# Mutating a nanobody against ribosomal protein bS16

The starting design is a 113-residue nanobody aimed at bS16, a protein of the small ribosomal subunit, here from Alphaproteobacteria.

Target sequence: MGLKIRLSRAGAKKRPYYHIVVADSRSPRDGRFIEKLGSYNPMLPQEHADRIRLQGERIMHWVSQGAVPTDRVARFLGHAGLAPMPAYNEQPVQSAPKKKAQERAKAAAGG

Starting nanobody: QVQLQESGGGLVQAGGSLRLSCAASGNTRGIKNMGWYRQAPGKEREFVAAIFYDGRTSYADSVKGRFTISRDNAKNTVYLQMNSLKPEDTAVYYCASIYFDYWGQGTQVTVSS

Backbone model:
């Protein structure tokens, strides 16, 4: 079963807008799809209610049928709480001190 | 499906405080990112405050410093603490899921001068 959940470009060049769709992985990227599962309007502010809309129950149905979200869609699902956040290309964060030794010393000092 | 129910609205004097509650039931995955919105008569619904899955919060400029959004995951409830209320805060207040189209039925807040 080669199903993908992906973005499908719908807007003009300077006004990007996307449908979130499930499609056969063999279909063209902007071609035929099975079902619209939501929308993404990157022109809207982060807190805007319509910036990202997800049909949660339909998305989870297709995931249960083996549909695989692309990286961008997987991030949306992670932020929405429908799926785990995908792995990032992580930058090293500043190293934390050895936590175990510090916690043991702190516990002994504070009781 | 998620059901959202607001409570805590009412009549309050200018300068007073109210705490709104939004209780969620059903599939609680849909309440990771929640917002409060308000609509005064004859006006469009406007954003008030949001709390996101990672705990980050956001506020409309008109309410910064006066309103605080918070969440109790054990109770599946989101709160809006409203302090220093002004007559212009008078509206029906709705809670909503940010990524999903779930809305409560609204609770009236009326601030008298």
């Amino acid at each position: 079963m080669g199903l993908k959940i992906r973005l499908s470009r719908a807007g003009a060049k300077k006004r990007p807008y996307y449908h979130i769709v499930v499609a056969d992985s063999r279909s063209p990227r902007d071609g035929r799809f099975i079902e619209k599962l939501g929308s993404y309007n990157p022109m809207l502010p982060q807190e805007h209610a319509d910036r990202i809309r997800l049909q949660g129950e339909r998305i989870m149905h297709w995931v249960s049928q083996g549909a695989v979200p692309t990286d961008r869609v997987a991030r949306f699902l992670g932020h929405a709480g429908l799926a785990p956040m995908p792995a990032y290309n992580e930058q090293p964060v500043q190293s934390a001190p050895k936590k175990k030794a510090q916690e043991r010393a702190k516990a002994a000092a504070g009781g | 499906q998620v059901q959202l129910q607001e409570s805590g609205g009412g009549l309050v004097q200018a300068g007073g405080s109210l705490r709104l509650s939004c209780a969620a039931s059903g599939n609680t995955r849909g309440i990771k990112n929640m917002g409060w919105y308000r609509q005064a008569p004859g006006k469009e619904r406007e954003f008030v405050a949001a709390i996101f899955y990672d705990g980050r919060t956001s506020y409309a400029d008109s309410v910064k410093g006066r309103f605080t959004i918070s969440r109790d995951n054990a109770k599946n409830t989101v709160y809006l603490q409203m302090n220093s209320l002004k007559p212009e805060d008078t509206a029906v207040y709705y809670c909503a899921s940010i990524y999903f189209d779930y809305w409560g039925q609204g609770t009236q807040v009326t601030v008298s001068s």

Numbering runs sequentially along each chain, with no antibody scheme. Nothing here was tested at the bench: the structures and all changes in binding are computed.

The nanobody sits across two stretches of the target, Glu47 to Glu57 and His79 to Leu82. In CDR3, Tyr99 lies against target Ile52, Leu54, His79 and Ala80 and pairs its backbone with Leu54. Phe100 covers Leu54, Gly56, Ala80 and Leu82, and Asp101 forms a salt bridge with Arg53. Binder Asn33 and Tyr53 hydrogen-bond to target His79, while binder Phe47 and Phe52 rest on Glu47. Each round mutates the working design, meaning the best one so far.

## Round 1: Phe52Tyr/Tyr53Arg/Phe100Tyr/Tyr102Asp

This set is predicted to bind worse than the start. No reliable pose emerges, so there are no new contacts to read. Trading away Tyr53's ring at target His79, or adding a hydroxyl to Phe100's largely nonpolar site, could each cost something.

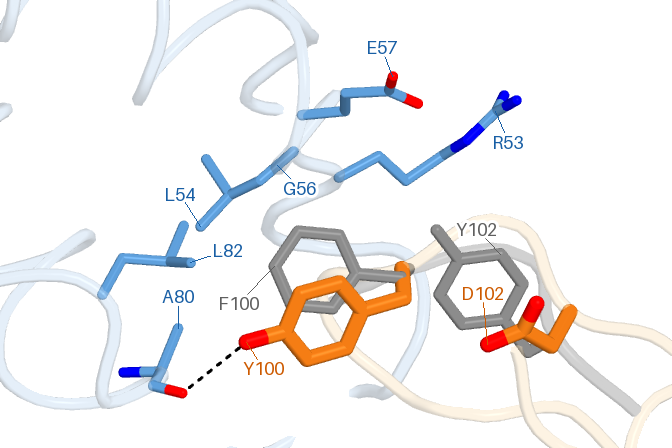
Phe100Tyr and Tyr102Asp near target Arg53, Leu54, Glu57 and Leu82, with old side chains gray, new ones orange and target residues blue. Here and below, any dashes link polar atoms that lie close in one sampled model; only those that persist from model to model count as bonds in the text.

## Round 2: Tyr53Thr/Ser58Arg/Ile98Leu/Tyr102His

These mutations come out behind in the prediction, again without a dependable pose. Tyr53 has the most contact to lose, and threonine may be too short to reach target His79. However, the four effects cannot be separated.

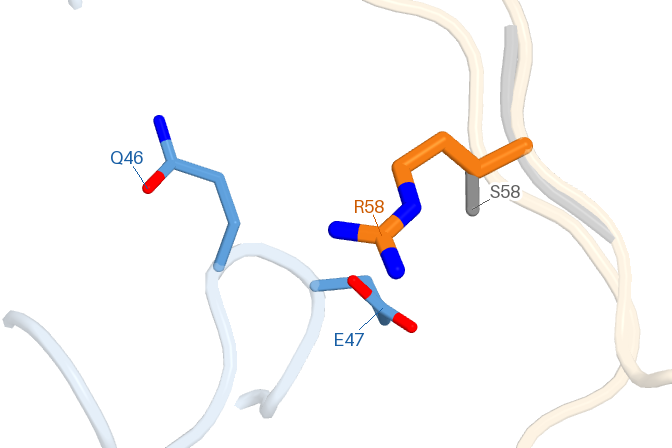
Ser58Arg beside target Gln46 and Glu47, with the variant overlaid on the earlier pose.

## Round 3: Ile98Asn

Ile98Asn is predicted to weaken binding, and the placement becomes uncertain. The isoleucine only grazes target Ala49 and Ile52, so contacts explain little. Its branched, nonpolar side chain may help shape CDR3.

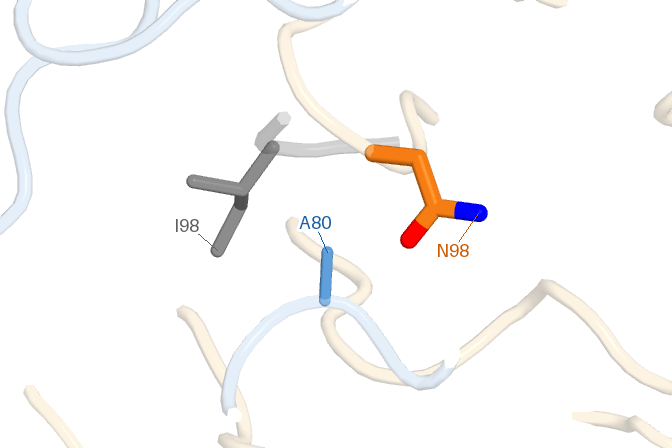
Ile98Asn and target Ala80, with the variant placed on the earlier pose.

## Round 4: Asn33Tyr

With Asn33Tyr, the nanobody is predicted to bind worse and has no clear pose. The small amide of this CDR1 residue hydrogen-bonds to the backbone of target His79. A bulky ring probably cannot make that bond in the same space.

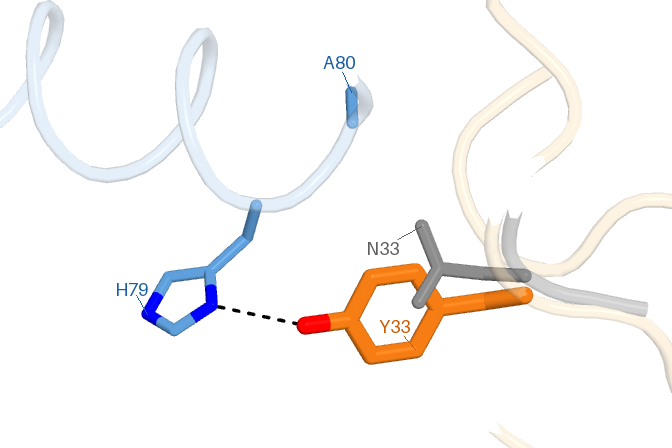
Asn33Tyr next to target His79 and Ala80.

## Round 5: Thr28Ile

Thr28Ile leaves predicted binding about the same and is not kept. Neither side chain holds a contact from this CDR1 position. Neighboring Arg29 gains a hydrogen bond to the backbone of target Leu82, with no evident benefit.

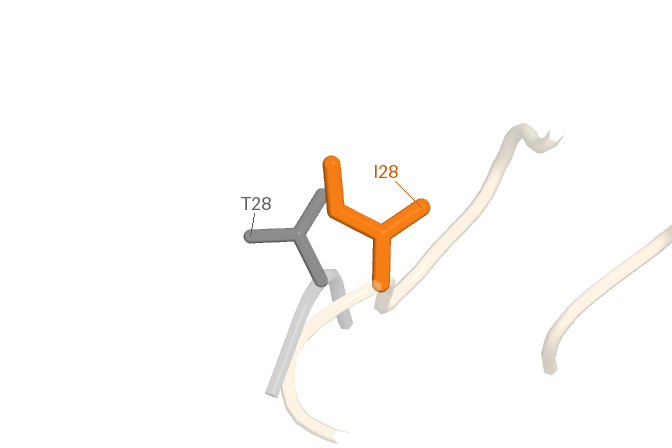
Thr28Ile, with no target residue near enough to draw.

## Round 6: Tyr102Phe

The prediction for Tyr102Phe is essentially level, so tyrosine stays. Neither ring touches the target consistently in this pose, which likely makes the hydroxyl dispensable here.

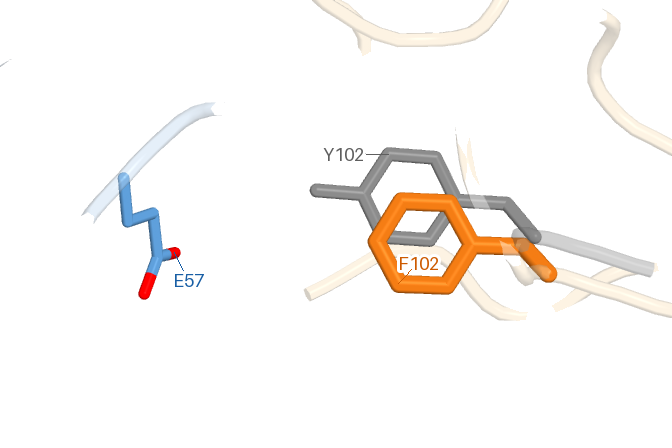
Tyr102Phe and target Glu57.

## Round 7: Tyr99Thr

Tyr99Thr comes out behind in the prediction, with no trustworthy pose. Threonine could in principle keep the backbone pairing with target Leu54, but it cannot span the surface from Ile52 to Ala80. That suggests the large ring is an anchor.

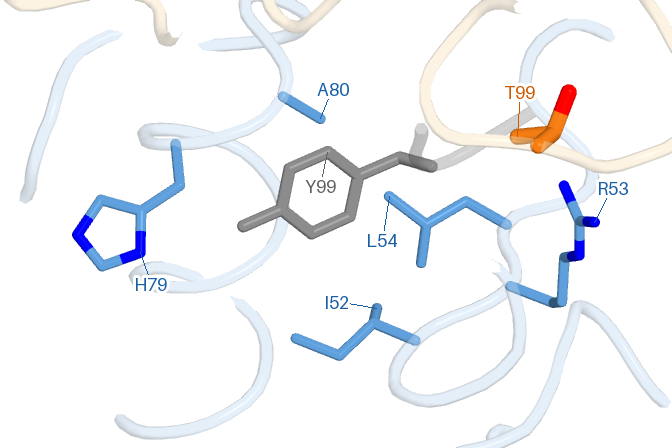
Tyr99Thr overlaid on the earlier pose, among target Ile52, Leu54, His79 and Ala80.

## Round 8: Asn33Leu/Phe52Leu/Phe100Tyr/Asp101Ile

This combination is predicted to weaken binding and yields no settled pose. Leu33 cannot make the side-chain hydrogen bond to target His79, and Ile101 cannot pair with Arg53. Two contacting rings change too, so no single cause stands out.

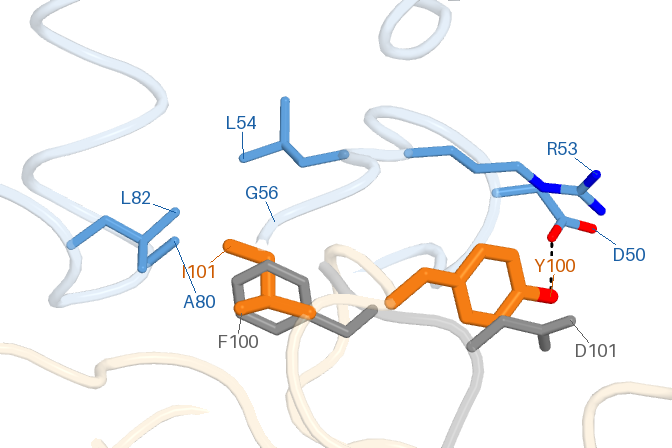
Phe100Tyr and Asp101Ile near target Asp50, Arg53, Leu54 and Leu82.

## Round 9: Phe52Tyr

Phe52Tyr is predicted to bind better and becomes the working design. The contacts do not explain why: this CDR2 ring now only brushes target Glu47, and binder Tyr53 loses its hydrogen bond to His79. A hydroxyl may simply suit this polar loop. The same mutation was part of round 1, so a losing set can hide a useful member.

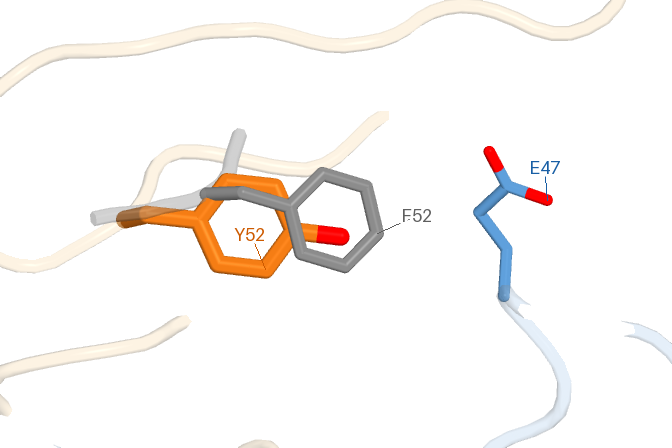
Phe52Tyr beside target Glu47.

## Round 10: Arg29Asn/Tyr52Phe/Tyr53Val/Tyr99Gly

This variant is predicted to bind far worse than the working design, and its pose is unresolved. It undoes round 9 and shortens the side chains lying on target Leu82 and His79. Gly99 also removes the ring against Leu54 and Ala80, a plausible contributor given round 7.

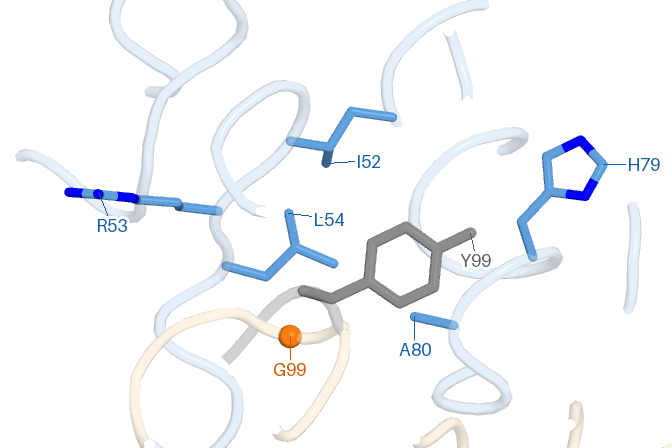
Tyr99Gly on the earlier pose, with target Ile52, Leu54, His79 and Ala80.

## Round 11: Arg29Lys/Tyr52Phe/Ser58Ala/Tyr99Gln

These four come out far behind in the prediction, with no credible placement. Ala58 cannot keep serine's hydrogen bond to target Glu47, and Gln99 offers a flexible polar chain to a mostly nonpolar patch. Either could add to the cost of reverting position 52.

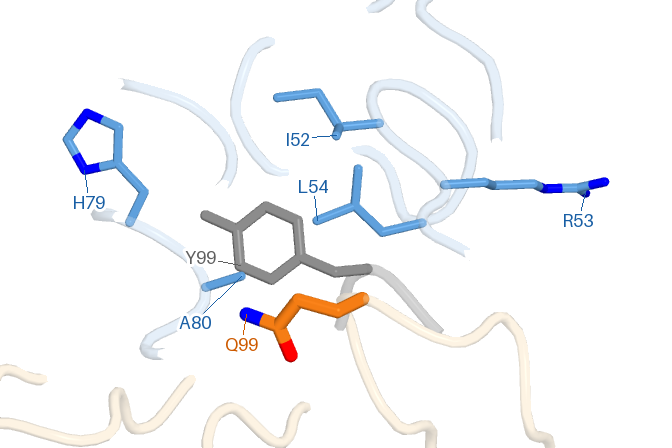
Tyr99Gln superposed on the earlier pose, near target Ile52, Leu54, His79 and Ala80.

## Round 12: Arg29Lys/Ser58Arg/Phe100Tyr/Asp101Leu

Here the mutations are predicted to weaken binding greatly, and no firm pose is found. Leu101 removes a like-charge approach to target Asp50 but also gives up the Arg53 salt bridge. Phe100Tyr has now appeared in three losing sets, though never alone.

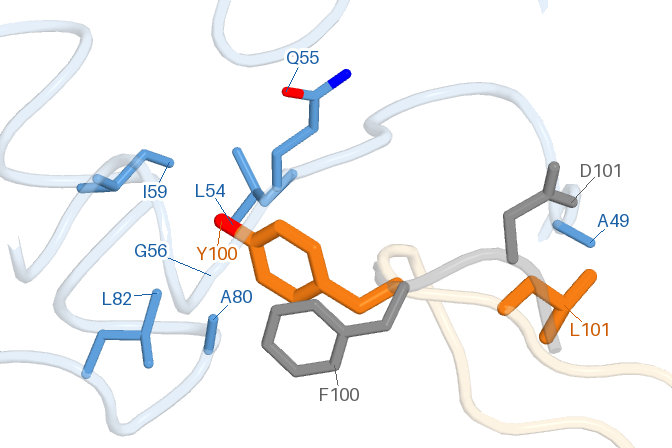
Phe100Tyr and Asp101Leu laid onto the earlier pose, near target Ala49, Leu54, Gly56 and Leu82.

## Round 13: Ser58Arg

Alone, Ser58Arg makes little difference to predicted binding and is dropped. The hydrogen bond from CDR2 to target Glu47 becomes a salt bridge. Desolvating the charges and fixing a long side chain may cancel that attraction.

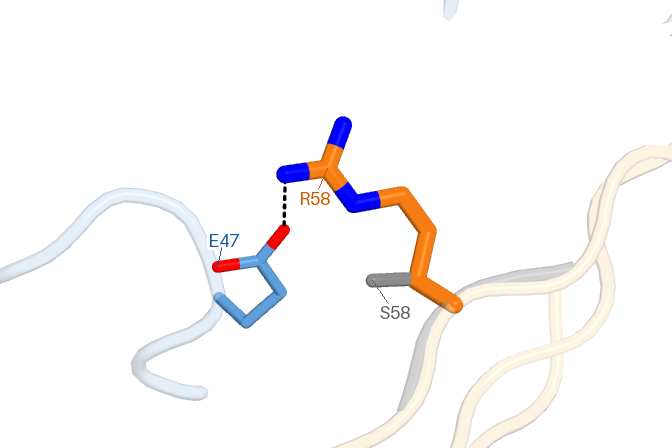
Ser58Arg and target Glu47, with the old binder overlaid on the new pose.

## Round 14: Ser58Gly

Ser58Gly is predicted to bind far better and is carried forward. Glycine gives up the hydrogen bond to target Glu47, and the pose shifts. Framework Tyr37 leaves Glu47 and Ala49 to rest against and hydrogen-bond with Asp50. Binder Phe47 comes off Glu47, and Arg29 reaches target Met60.

Serine and arginine both engage Glu47, so removing the side chain may free the nanobody to settle into a better fit. Glycine's backbone flexibility could also contribute.

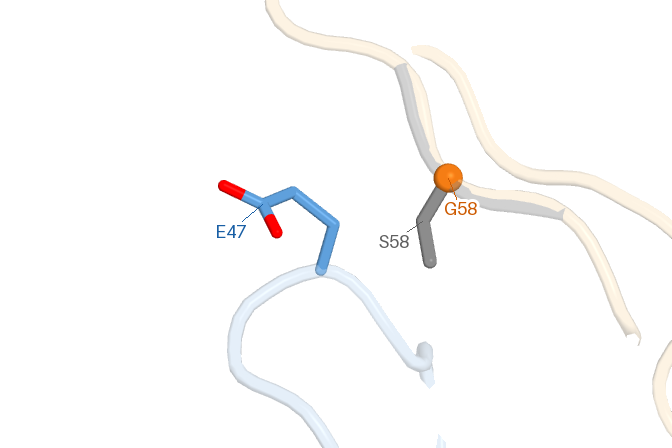
Ser58Gly and target Glu47, with the old binder placed on the new pose.

## Round 15: Arg29Leu/Gly30Tyr/Lys32Gln/Thr57Leu

This set comes out ahead in the prediction and becomes the working design. In CDR1, Leu29 keeps arginine's contacts with target Met60 and Leu82, using a side chain better matched to their nonpolar character. Tyr30 goes from no steady contact to lying on Glu57 and Met60 and hydrogen-bonding to Glu57. Gln32 gains a bond to the Gly81 backbone, while binder Leu57, like threonine, only skims Glu47.

Phe100 also reaches Met60, whereas Tyr37, Ile98 and Asp101 lose their bonds to target Arg53. The broader CDR1 contact plausibly outweighs those losses, but no one mutation can take the credit.

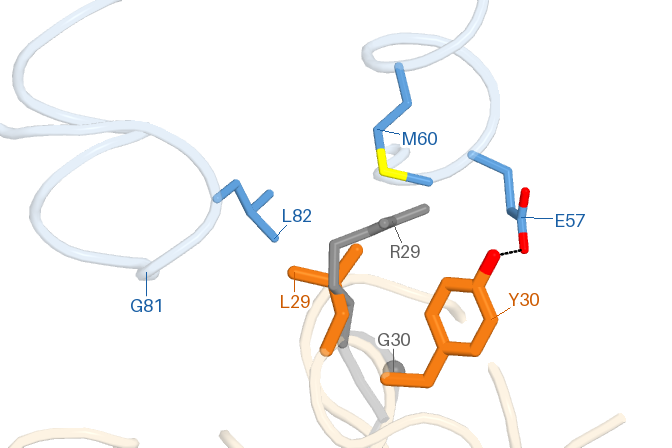
Arg29Leu and Gly30Tyr by target Glu57, Met60, Gly81 and Leu82.

## Round 16: Tyr30Arg/Tyr52His/Tyr99Phe/Tyr102Asn

The resulting nanobody is predicted to bind far worse. Arg30 makes a salt bridge with target Glu57 but loses the ring's packing there and on Met60. Tyr52 had come to hydrogen-bond with the backbone of Glu47 and Ala49, and Tyr102 with Glu57, but neither replacement holds a contact. Binder Ile98 also leaves Ala49. Phe99 preserves the packing on Leu54 and Ala80 and the backbone pairing, now with Gly56, so it seems the least likely cause.

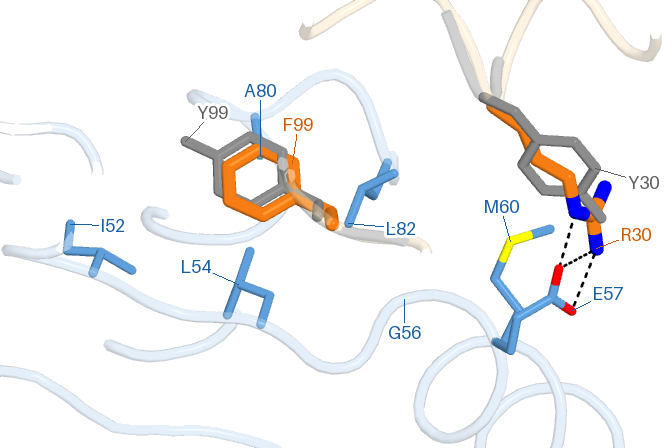
Tyr99Phe and Tyr30Arg near target Leu54, Gly56, Glu57, Met60 and Ala80.

## Round 17: Tyr30Met/Gln32Ser/Ala50Gly/Tyr52Phe

These mutations are predicted to weaken binding sharply. Met30 touches target Gly56 instead of Glu57 and Met60, Ser32 misses Gly81, and Gly50 loses a light touch on Glu47 and Ala49. Phe52 lacks the hydroxyl to bond with that loop and loses contact. The pose shifts, with Leu29 leaving Met60 and Tyr37 returning from Asp50 to Ala49. The lost hydrogen bonds may together have held the previous orientation.

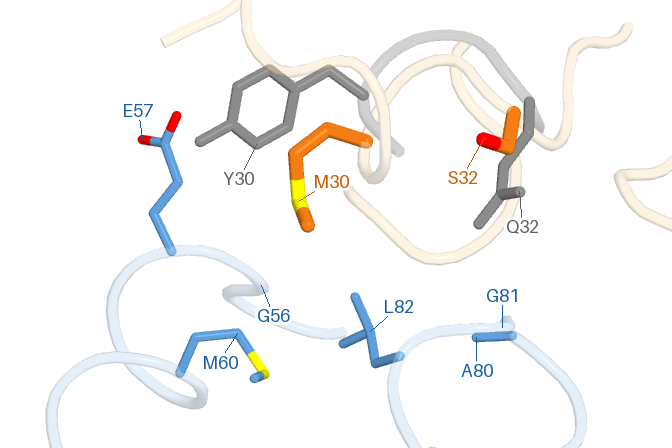
Tyr30Met and Gln32Ser near target Gly56, Glu57, Met60 and Gly81.

## Round 18: Leu57Met

Predicted binding is about unchanged with Leu57Met, so leucine stays. Both side chains only graze target Glu47. Binder Arg56 gains packing and a salt bridge with Glu47, but as in round 13, that pairing brings no clear gain.

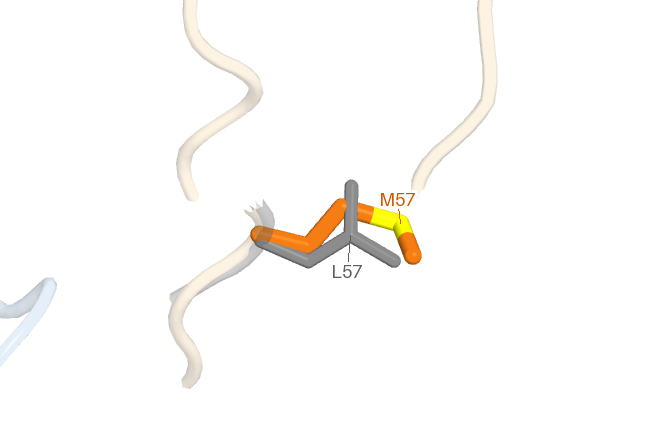
Leu57Met, with no target residue close enough to show.

## What the predictions favor on bS16

The best design comes from round 15 and carries Arg29Leu/Gly30Tyr/Lys32Gln/Phe52Tyr/Thr57Leu/Ser58Gly. It is predicted to bind far better than the start, with a confidently modelled interface.

Final nanobody: QVQLQESGGGLVQAGGSLRLSCAASGNTLYIQNMGWYRQAPGKEREFVAAIYYDGRLGYADSVKGRFTISRDNAKNTVYLQMNSLKPEDTAVYYCASIYFDYWGQGTQVTVSS

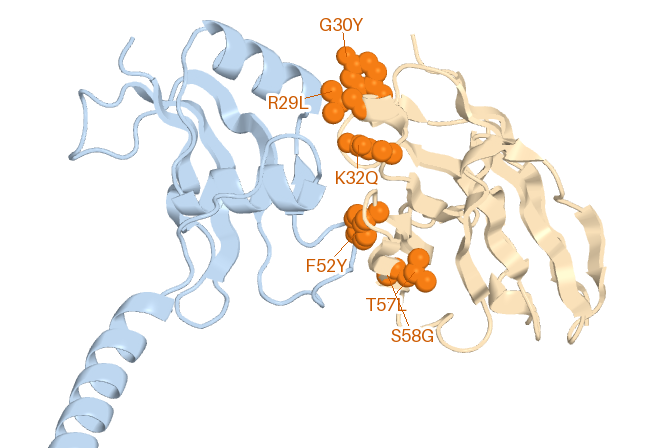
The final complex, with the target pale blue, the binder pale orange and mutated side chains as orange spheres.

The predictions favor nonpolar cover over target Leu54, Met60, Ala80 and Leu82. An aromatic ring at binder position 99 has the most direct support, alongside Phe100 and Leu29. Tyr30 adds both packing and a hydrogen bond at Glu57, which Tyr102 also bonds.

Around that core, the target's exposed backbone suits polar partners: Gln32 at Gly81, the compact Asn33 at Ala80, Tyr53 at Gly78, Arg56 at His79, and Tyr52 at Glu47 and Ala49. Framework Tyr37 and Phe47 cover His48 to Asp50. Position 58 does best as glycine, and position 98 prefers isoleucine to asparagine.

The predictions argue against shrinking the ring at 99, putting a bulky one at 33 or removing the hydroxyl at 52. They give little reason to chase salt bridges, since those added at Glu47 bring no clear gain and the best design does without the one to Arg53.